An aspartate, set in a loop beside a helix bearing tyrosine, leucine and valine side chains, was the most distinctive residue of this site. The target was a betaproteobacterial methylated-DNA--[protein]-cysteine S-methyltransferase, or possibly one domain of it, and the binder was a nanobody. All structures and changes in binding described here were predicted by computation, and none was measured.

Target sequence: MQAFQARLRAPFGMVGIAADEKFVTGIRYLAPDATPLPPPKNTLAYLACVQIQAYLEDGSYVFDLPLKLAGTHHRVQVWQAMQRIPAGSTLTYGELARDIGSSPRAVGGACGANPLPLIVPCHRVVAAGGDIGGFMGRRAEGFERSIKRWLLEHEGAR

Starting nanobody: QVQLQESGGGLVQAGGSLRLSCAASGRISSKDAVGWFRQAPGKEREFVAAVLWGGDFPYNADSVKGRFTISRDNAKNTVSLQMNSLKPEDTAVYYCAAGRPLVITVSRYDYWGQGTQVTVSS

The two are predicted to dock like this:
Amino acid sequence: MQAFQARLRAPFGMVGIAADEKFVTGIRYLAPDATPLPPPKNTLAYLACVQIQAYLEDGSYVFDLPLKLAGTHHRVQVWQAMQRIPAGSTLTYGELARDIGSSPRAVGGACGANPLPLIVPCHRVVAAGGDIGGFMGRRAEGFERSIKRWLLEHEGAR
Amino acid sequence: QVQLQESGGGLVQAGGSLRLSCAASGRISSKDAVGWFRQAPGKEREFVAAVLWGGDFPYNADSVKGRFTISRDNAKNTVSLQMNSLKPEDTAVYYCAAGRPLVITVSRYDYWGQGTQVTVSS
């Protein structure tokens, strides 16, 4: 369980932000009834909140935050490839896998393990044939897929 | 269109203090940041500190936290950088910049001043 430095309200619910002095270390989508928590001043959590708010106002906003991407070499490779997908664009799991010499299943696993969703844009990786696919380890329709759909629509992606 | 003019640079001994000022002319959005970058000889320009124009939400680079304080004066349309406990490695040309909300990468800032030299002698 990760202590959040901030919890920021968004149209789809709440976003929890974890950060230390040097890096943003975690992002989590939280239920709409979670209690807001303002970030401490002059912290990376504060910087992240300002940028997330800018993104919520404009889906083309590009984040500029120091991130800690802790994981296996393959997971980090996948997350870094996601960062290169601009807002309004998507890749399929197969396309991303091809780009880094991996498999669609392994890419899907890494997407579900993303410690920094939203900022590292795992929502921009979708299934073939126009299906948005799973989100944050969930394939069934529900809270997580509704967030992915909202983010893609907000960015002008289909 | 925004114009930025720095002042307050100079020569100071290690351990000393300087206060830089940046006068802004033209309209800066309340959602934009105004801040400071620096460039030492032979190095790339790096982020020092920034604050939102419409608020009191400063952010400092790790290398200067606890030593430098950025502040904004709405009435004077200025941003200041109080630099304490200066070290020789703080020697650089300091640039005022304005742009997108609280970003730290040089290319994300749209408006720049001419720079002011700060030299910290050992």

Residues were numbered sequentially along each chain, without an antibody scheme. In the starting model, binder CDR2 lay against the target's helix at Y46, L47 and V50 and the stretch just before it. CDR3 reached from that helix to the target's loop at Y61, V62 and the aspartate, D64. Each variant carried mutations in the nanobody and was compared with the baseline, the best design up to that point.

F57V+R108I was predicted to be severely damaging. In CDR2, F57 had rested against target K41 and Y46, with a backbone hydrogen bond to Y46. In CDR3, R108 had lain against target V62 and hydrogen-bonded to its backbone, a bond no isoleucine side chain can make. The variant could not be placed reliably on the target, and neither mutation could be singled out.

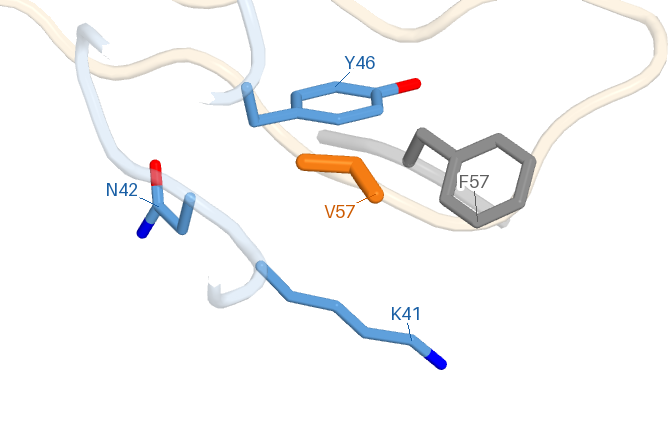
F57V overlaid on the earlier pose near target K41, N42 and Y46, with the old side chain gray, the new one orange and target residues blue. Only one of the repeated predictions is pictured each time, with dashes for its possible hydrogen bonds; a bond that most other predictions lack is treated as absent in the text.

F57A+T105L was also predicted to be highly damaging, with no dependable binding pose. Alanine removed the ring beside target K41 and Y46. Leucine removed the CDR3 hydroxyl at target D64, where T105 had bonded through both backbone and side chain. A greasy group against a carboxylate was a plausible cause, though the pair did not isolate it.

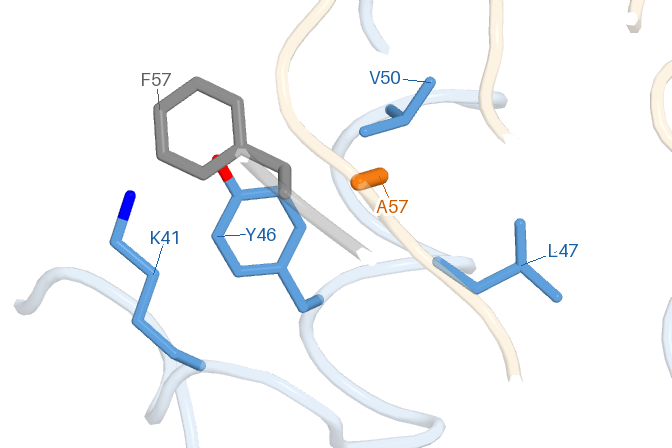
F57A with target K41, Y46, L47 and V50.

V34I+T105S was predicted to be advantageous and became the baseline. Serine kept threonine's hydroxyl and its hydrogen bonding to target D64, while binder R108 gained contact with that aspartate. Dropping the methyl group may have eased the fit. Position 34, in CDR1, had no persistent target contact before or after, but an indirect contribution remained possible.

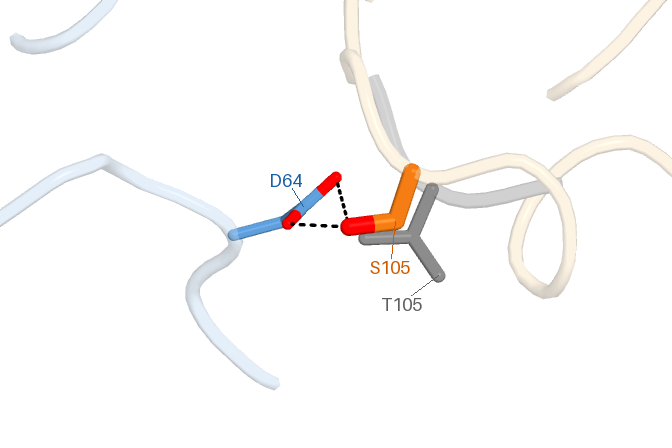
T105S beside target D64.

For P101M+L102S, the predicted effect was severely damaging. In the baseline's CDR3, P101 had nestled against target V50, A54 and Y61, while L102 touched L47 and made a backbone hydrogen bond to Q51. The variant yielded no credible pose. Serine probably covered the hydrophobic helix face poorly, although the long, flexible methionine may also have interfered.

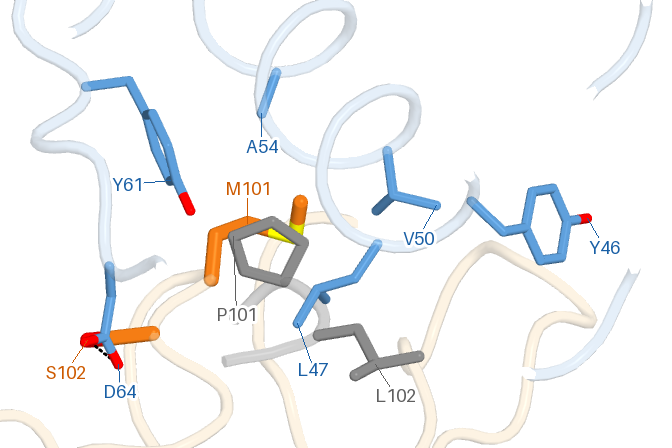
P101M and L102S among target Y46, L47, V50, A54, Y61 and D64.

K31W+Y59R was predicted to be very damaging as well. Tryptophan removed the charge that let CDR1's K31 form a salt bridge with target E57. Arginine put a charge in CDR2 where the Y59 ring had lain across target N42, T43, L44 and L47. Either change could have explained why the complex no longer modelled convincingly.

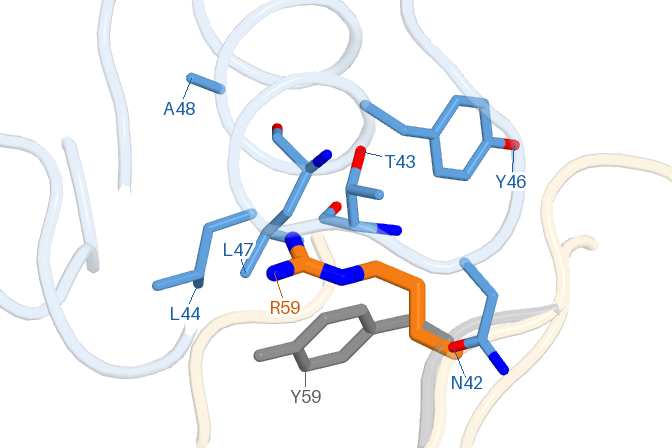
Y59R overlaid on the earlier pose, with target N42, T43, L44, Y46 and L47.

L52Y+Y59E proved heavily damaging in the prediction, leaving the pose uncertain. L52, in CDR2, had touched target V50, and tyrosine demanded more room there. Glutamate replaced the Y59 ring with a carboxylate beside target L44 and L47, which seemed no better a setting for negative charge than for positive.

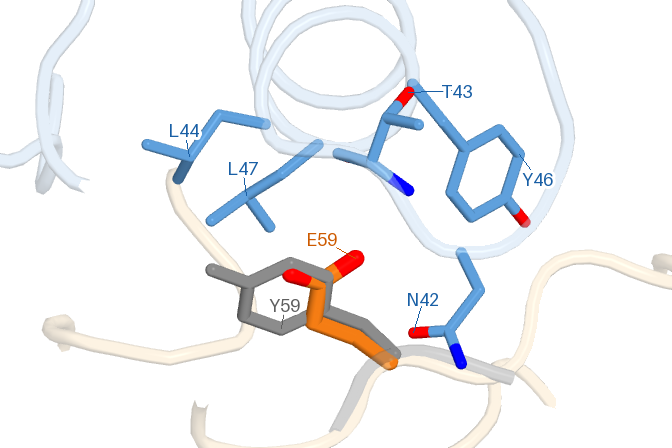
Y59E overlaid on the earlier pose, with target N42, T43, L44, Y46 and L47.

L52M+Y59W was likewise predicted to be severely damaging. Methionine kept a hydrophobic group for target V50 and tryptophan kept a ring for the N42 to L47 patch, yet no trustworthy pose emerged. Shape, and not just chemical class, apparently mattered at one or both positions.

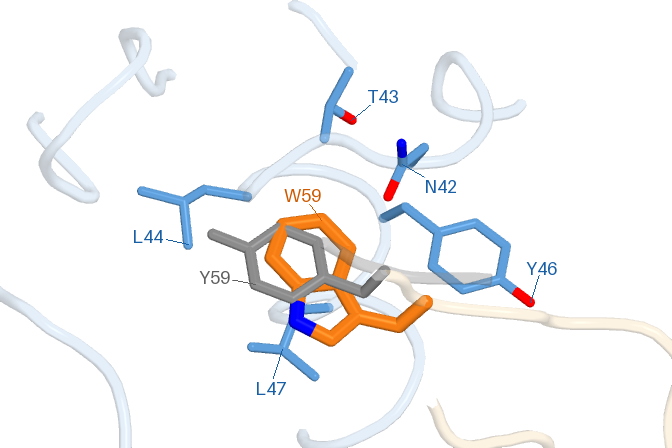
Y59W with target N42, T43, L44, Y46 and L47.

G55S+P58T was predicted to be damaging. Both positions lay at the margin of the interface in CDR2: residue 55 had no lasting target contact, and residue 58 went from grazing target N42 and Y46 to grazing only N42. Their neighbors changed more. Binder F57 gained target V50 but lost K41 and its backbone bond to Y46, and framework N60 lost a hydrogen bond to target N42. Replacing glycine and proline together may have reshaped the loop.

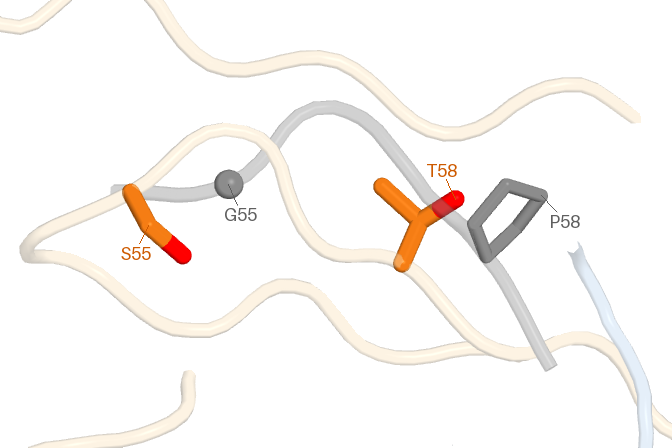
P58T and G55S, with no target residue near enough to be drawn.

The prediction for L102D+S105Y was severely damaging, with no reliable placement. Aspartate brought a charge to the hydrophobic contact with target L47. Tyrosine kept a hydroxyl at 105 but carried it on a bulky ring, probably too far out to reproduce serine's bond to target D64.

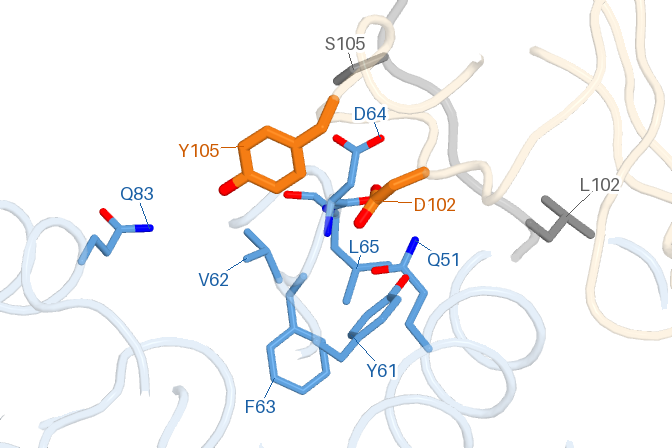
L102D and S105Y overlaid on the earlier pose, with target residues including Q51, Y61, V62, F63 and D64.

P58T+P101N was predicted to be advantageous, and both mutations entered the baseline. T58 only brushed target N42 and Y46, as proline had. N101 stayed against target Y61 but gave up V50 and A54. Binder F57 exchanged target K41 for V50, and binder L52 lost its contact with V50. These shifts did not explain the gain. They did show that P58T could be accommodated, which cast suspicion on G55S, or on the combination, in the earlier pair.

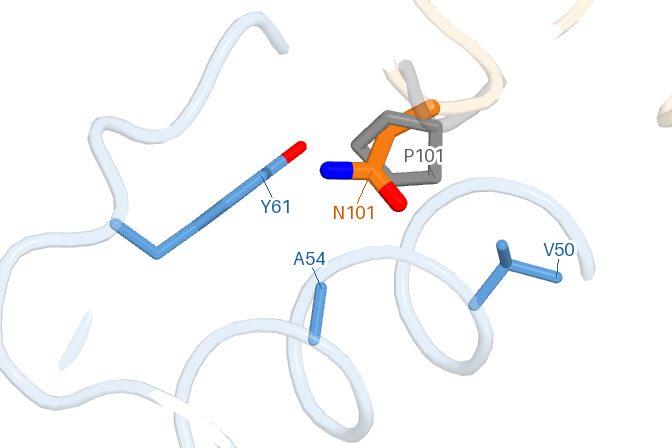
P101N with target V50, A54 and Y61.

D56F+Y59M was predicted to be strongly damaging, and its pose was unresolved. D56, in CDR2, had only skimmed target Y46 before becoming a large hydrophobe. Methionine offered a flexible chain where Y59 had presented a flat ring to target N42, T43, L44 and L47. Another failed replacement strengthened the case for tyrosine, although a second mutation again clouded it.

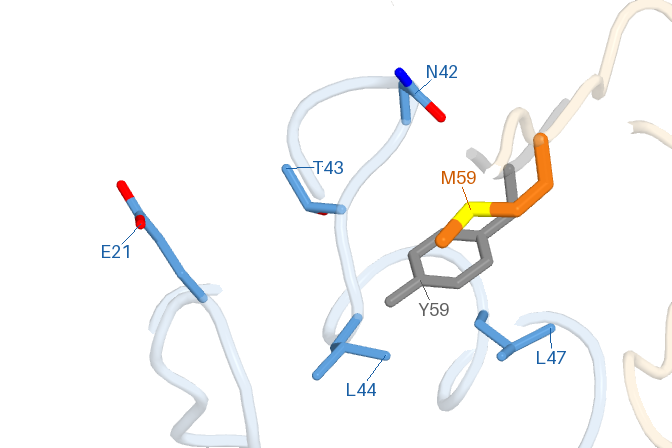
Y59M with target E21, N42, T43, L44 and L47.

With F57V+L102G, the predicted result was again severely damaging. In this baseline F57 touched target Y46 and V50, and L102 touched L47 and V50. Shrinking both withdrew cover from the same helix face, and glycine may also have loosened CDR3. No convincing complex was obtained.

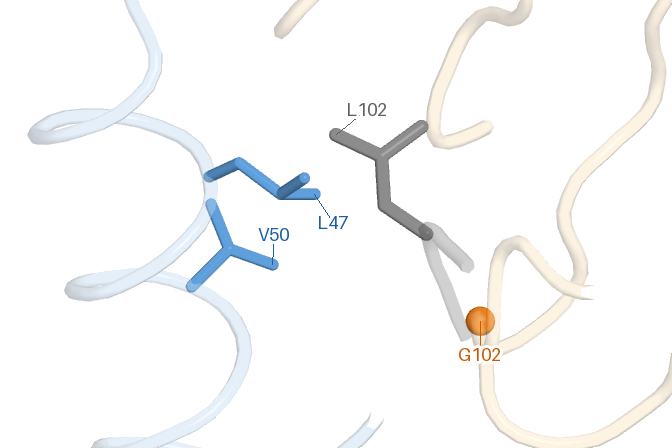
L102G overlaid on the earlier pose, with target L47 and V50.

N101S+L102V was predicted to be damaging. Serine still touched target Y61, and valine kept L47 and the backbone bond to Q51, but it no longer reached V50. Binder F57 gained target L47 while losing its backbone bond to Y46, and binder R108 gained contact with target V62. Valine's shorter reach was a reasonable explanation, though serine could have contributed.

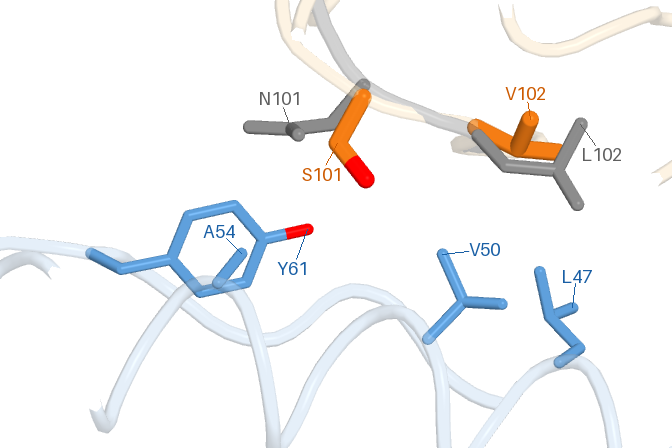
L102V and N101S with target L47, V50, A54 and Y61.

F57Y+S105K also came out as damaging in the prediction. Tyrosine retained contact with target Y46 and V50 but lost the backbone bond to Y46. Lysine kept the backbone bond to target D64, yet its side chain merely lay against the aspartate, with no hydrogen bond or salt bridge. Opposite charge was apparently no substitute for a short, well-placed hydroxyl.

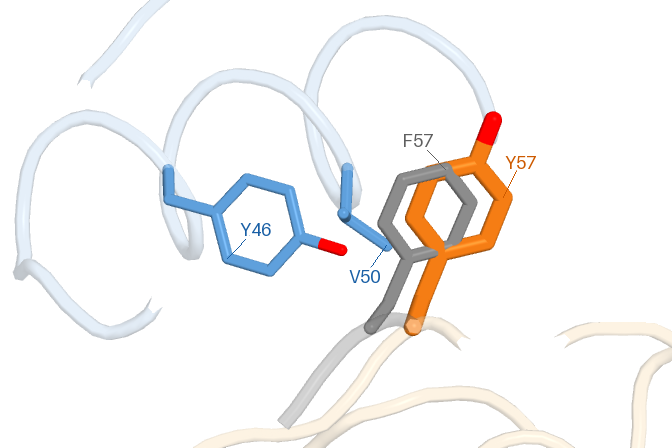
F57Y with target Y46 and V50.

L102M+S105K was predicted to be damaging too. Methionine, like valine, held target L47 and the backbone bond to Q51 but missed V50, suggesting that leucine's branched shape mattered as well as its length. K105 again lacked a side-chain bond to target D64. Binder F57 once more gained target L47 and lost its bond to Y46.

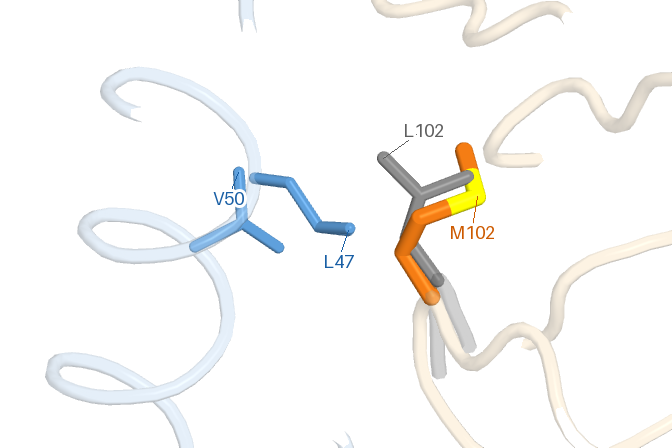
L102M with target L47 and V50.

A33G+F57A was predicted to be advantageous and was adopted as the baseline. Position 33, in CDR1, made no sustained target contact with either residue. A57 still touched target Y46 but lost V50 and the backbone bond, so the contacts did not account for the improvement. The ring at 57 was dispensable in this background, which made T105L the likelier culprit in F57A+T105L, although the baseline had since changed.

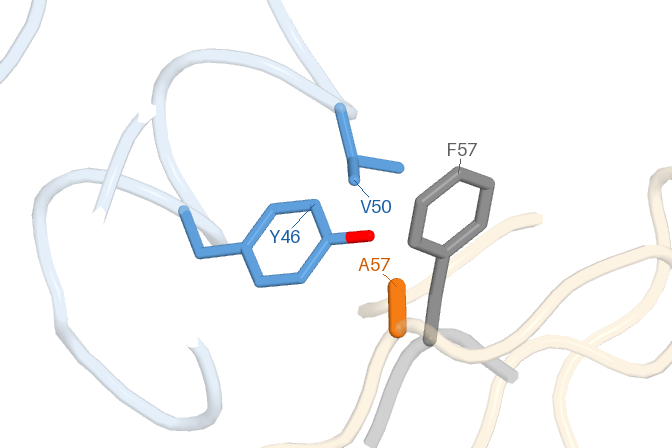
F57A with target Y46 and V50.

That variant was the best overall. It carried A33G+V34I+F57A+P58T+P101N+T105S and had a confidently modelled interface, with predicted binding far better than the starting nanobody's.

Final nanobody: QVQLQESGGGLVQAGGSLRLSCAASGRISSKDGIGWFRQAPGKEREFVAAVLWGGDATYNADSVKGRFTISRDNAKNTVSLQMNSLKPEDTAVYYCAAGRNLVISVSRYDYWGQGTQVTVSS

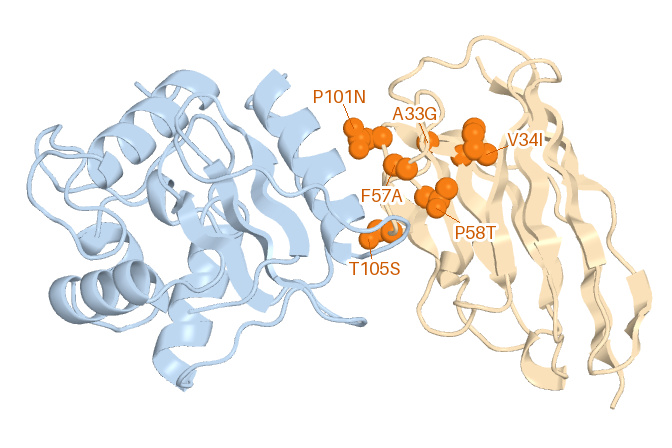
The whole final complex, with the target pale blue, the binder pale orange and side chains that differ from the start as orange spheres.

The predictions favored a binder that covered the target's helix with well-fitting hydrophobic groups and met its loop with hydrogen bonds. On the helix side, that meant tyrosine at binder 59, lying over target T43, L44 and L47, and leucine at 102, spanning target L47 and V50 with its backbone bonded to Q51. At the loop, it meant a small hydroxyl side chain at 105, with serine in the best design, and the backbones of binder 104 and 105 bonded to target D64. Binder K31 paired with target E57, N60 bonded to target N42, and R108 bonded to the backbone of target V62. These were retained throughout, but their individual worth was not established.

There was more freedom at binder 57 and 101, where alanine and asparagine sufficed against target Y46 and Y61. The predictions argued against replacing Y59, against polar, shorter or unbranched residues at 102, and against long or bulky ones at 105. Every mutation was made as part of a pair, so these preferences remained inferences. One possible liability went untested: framework D62 of the binder sat close to the like-charged E21 of the target.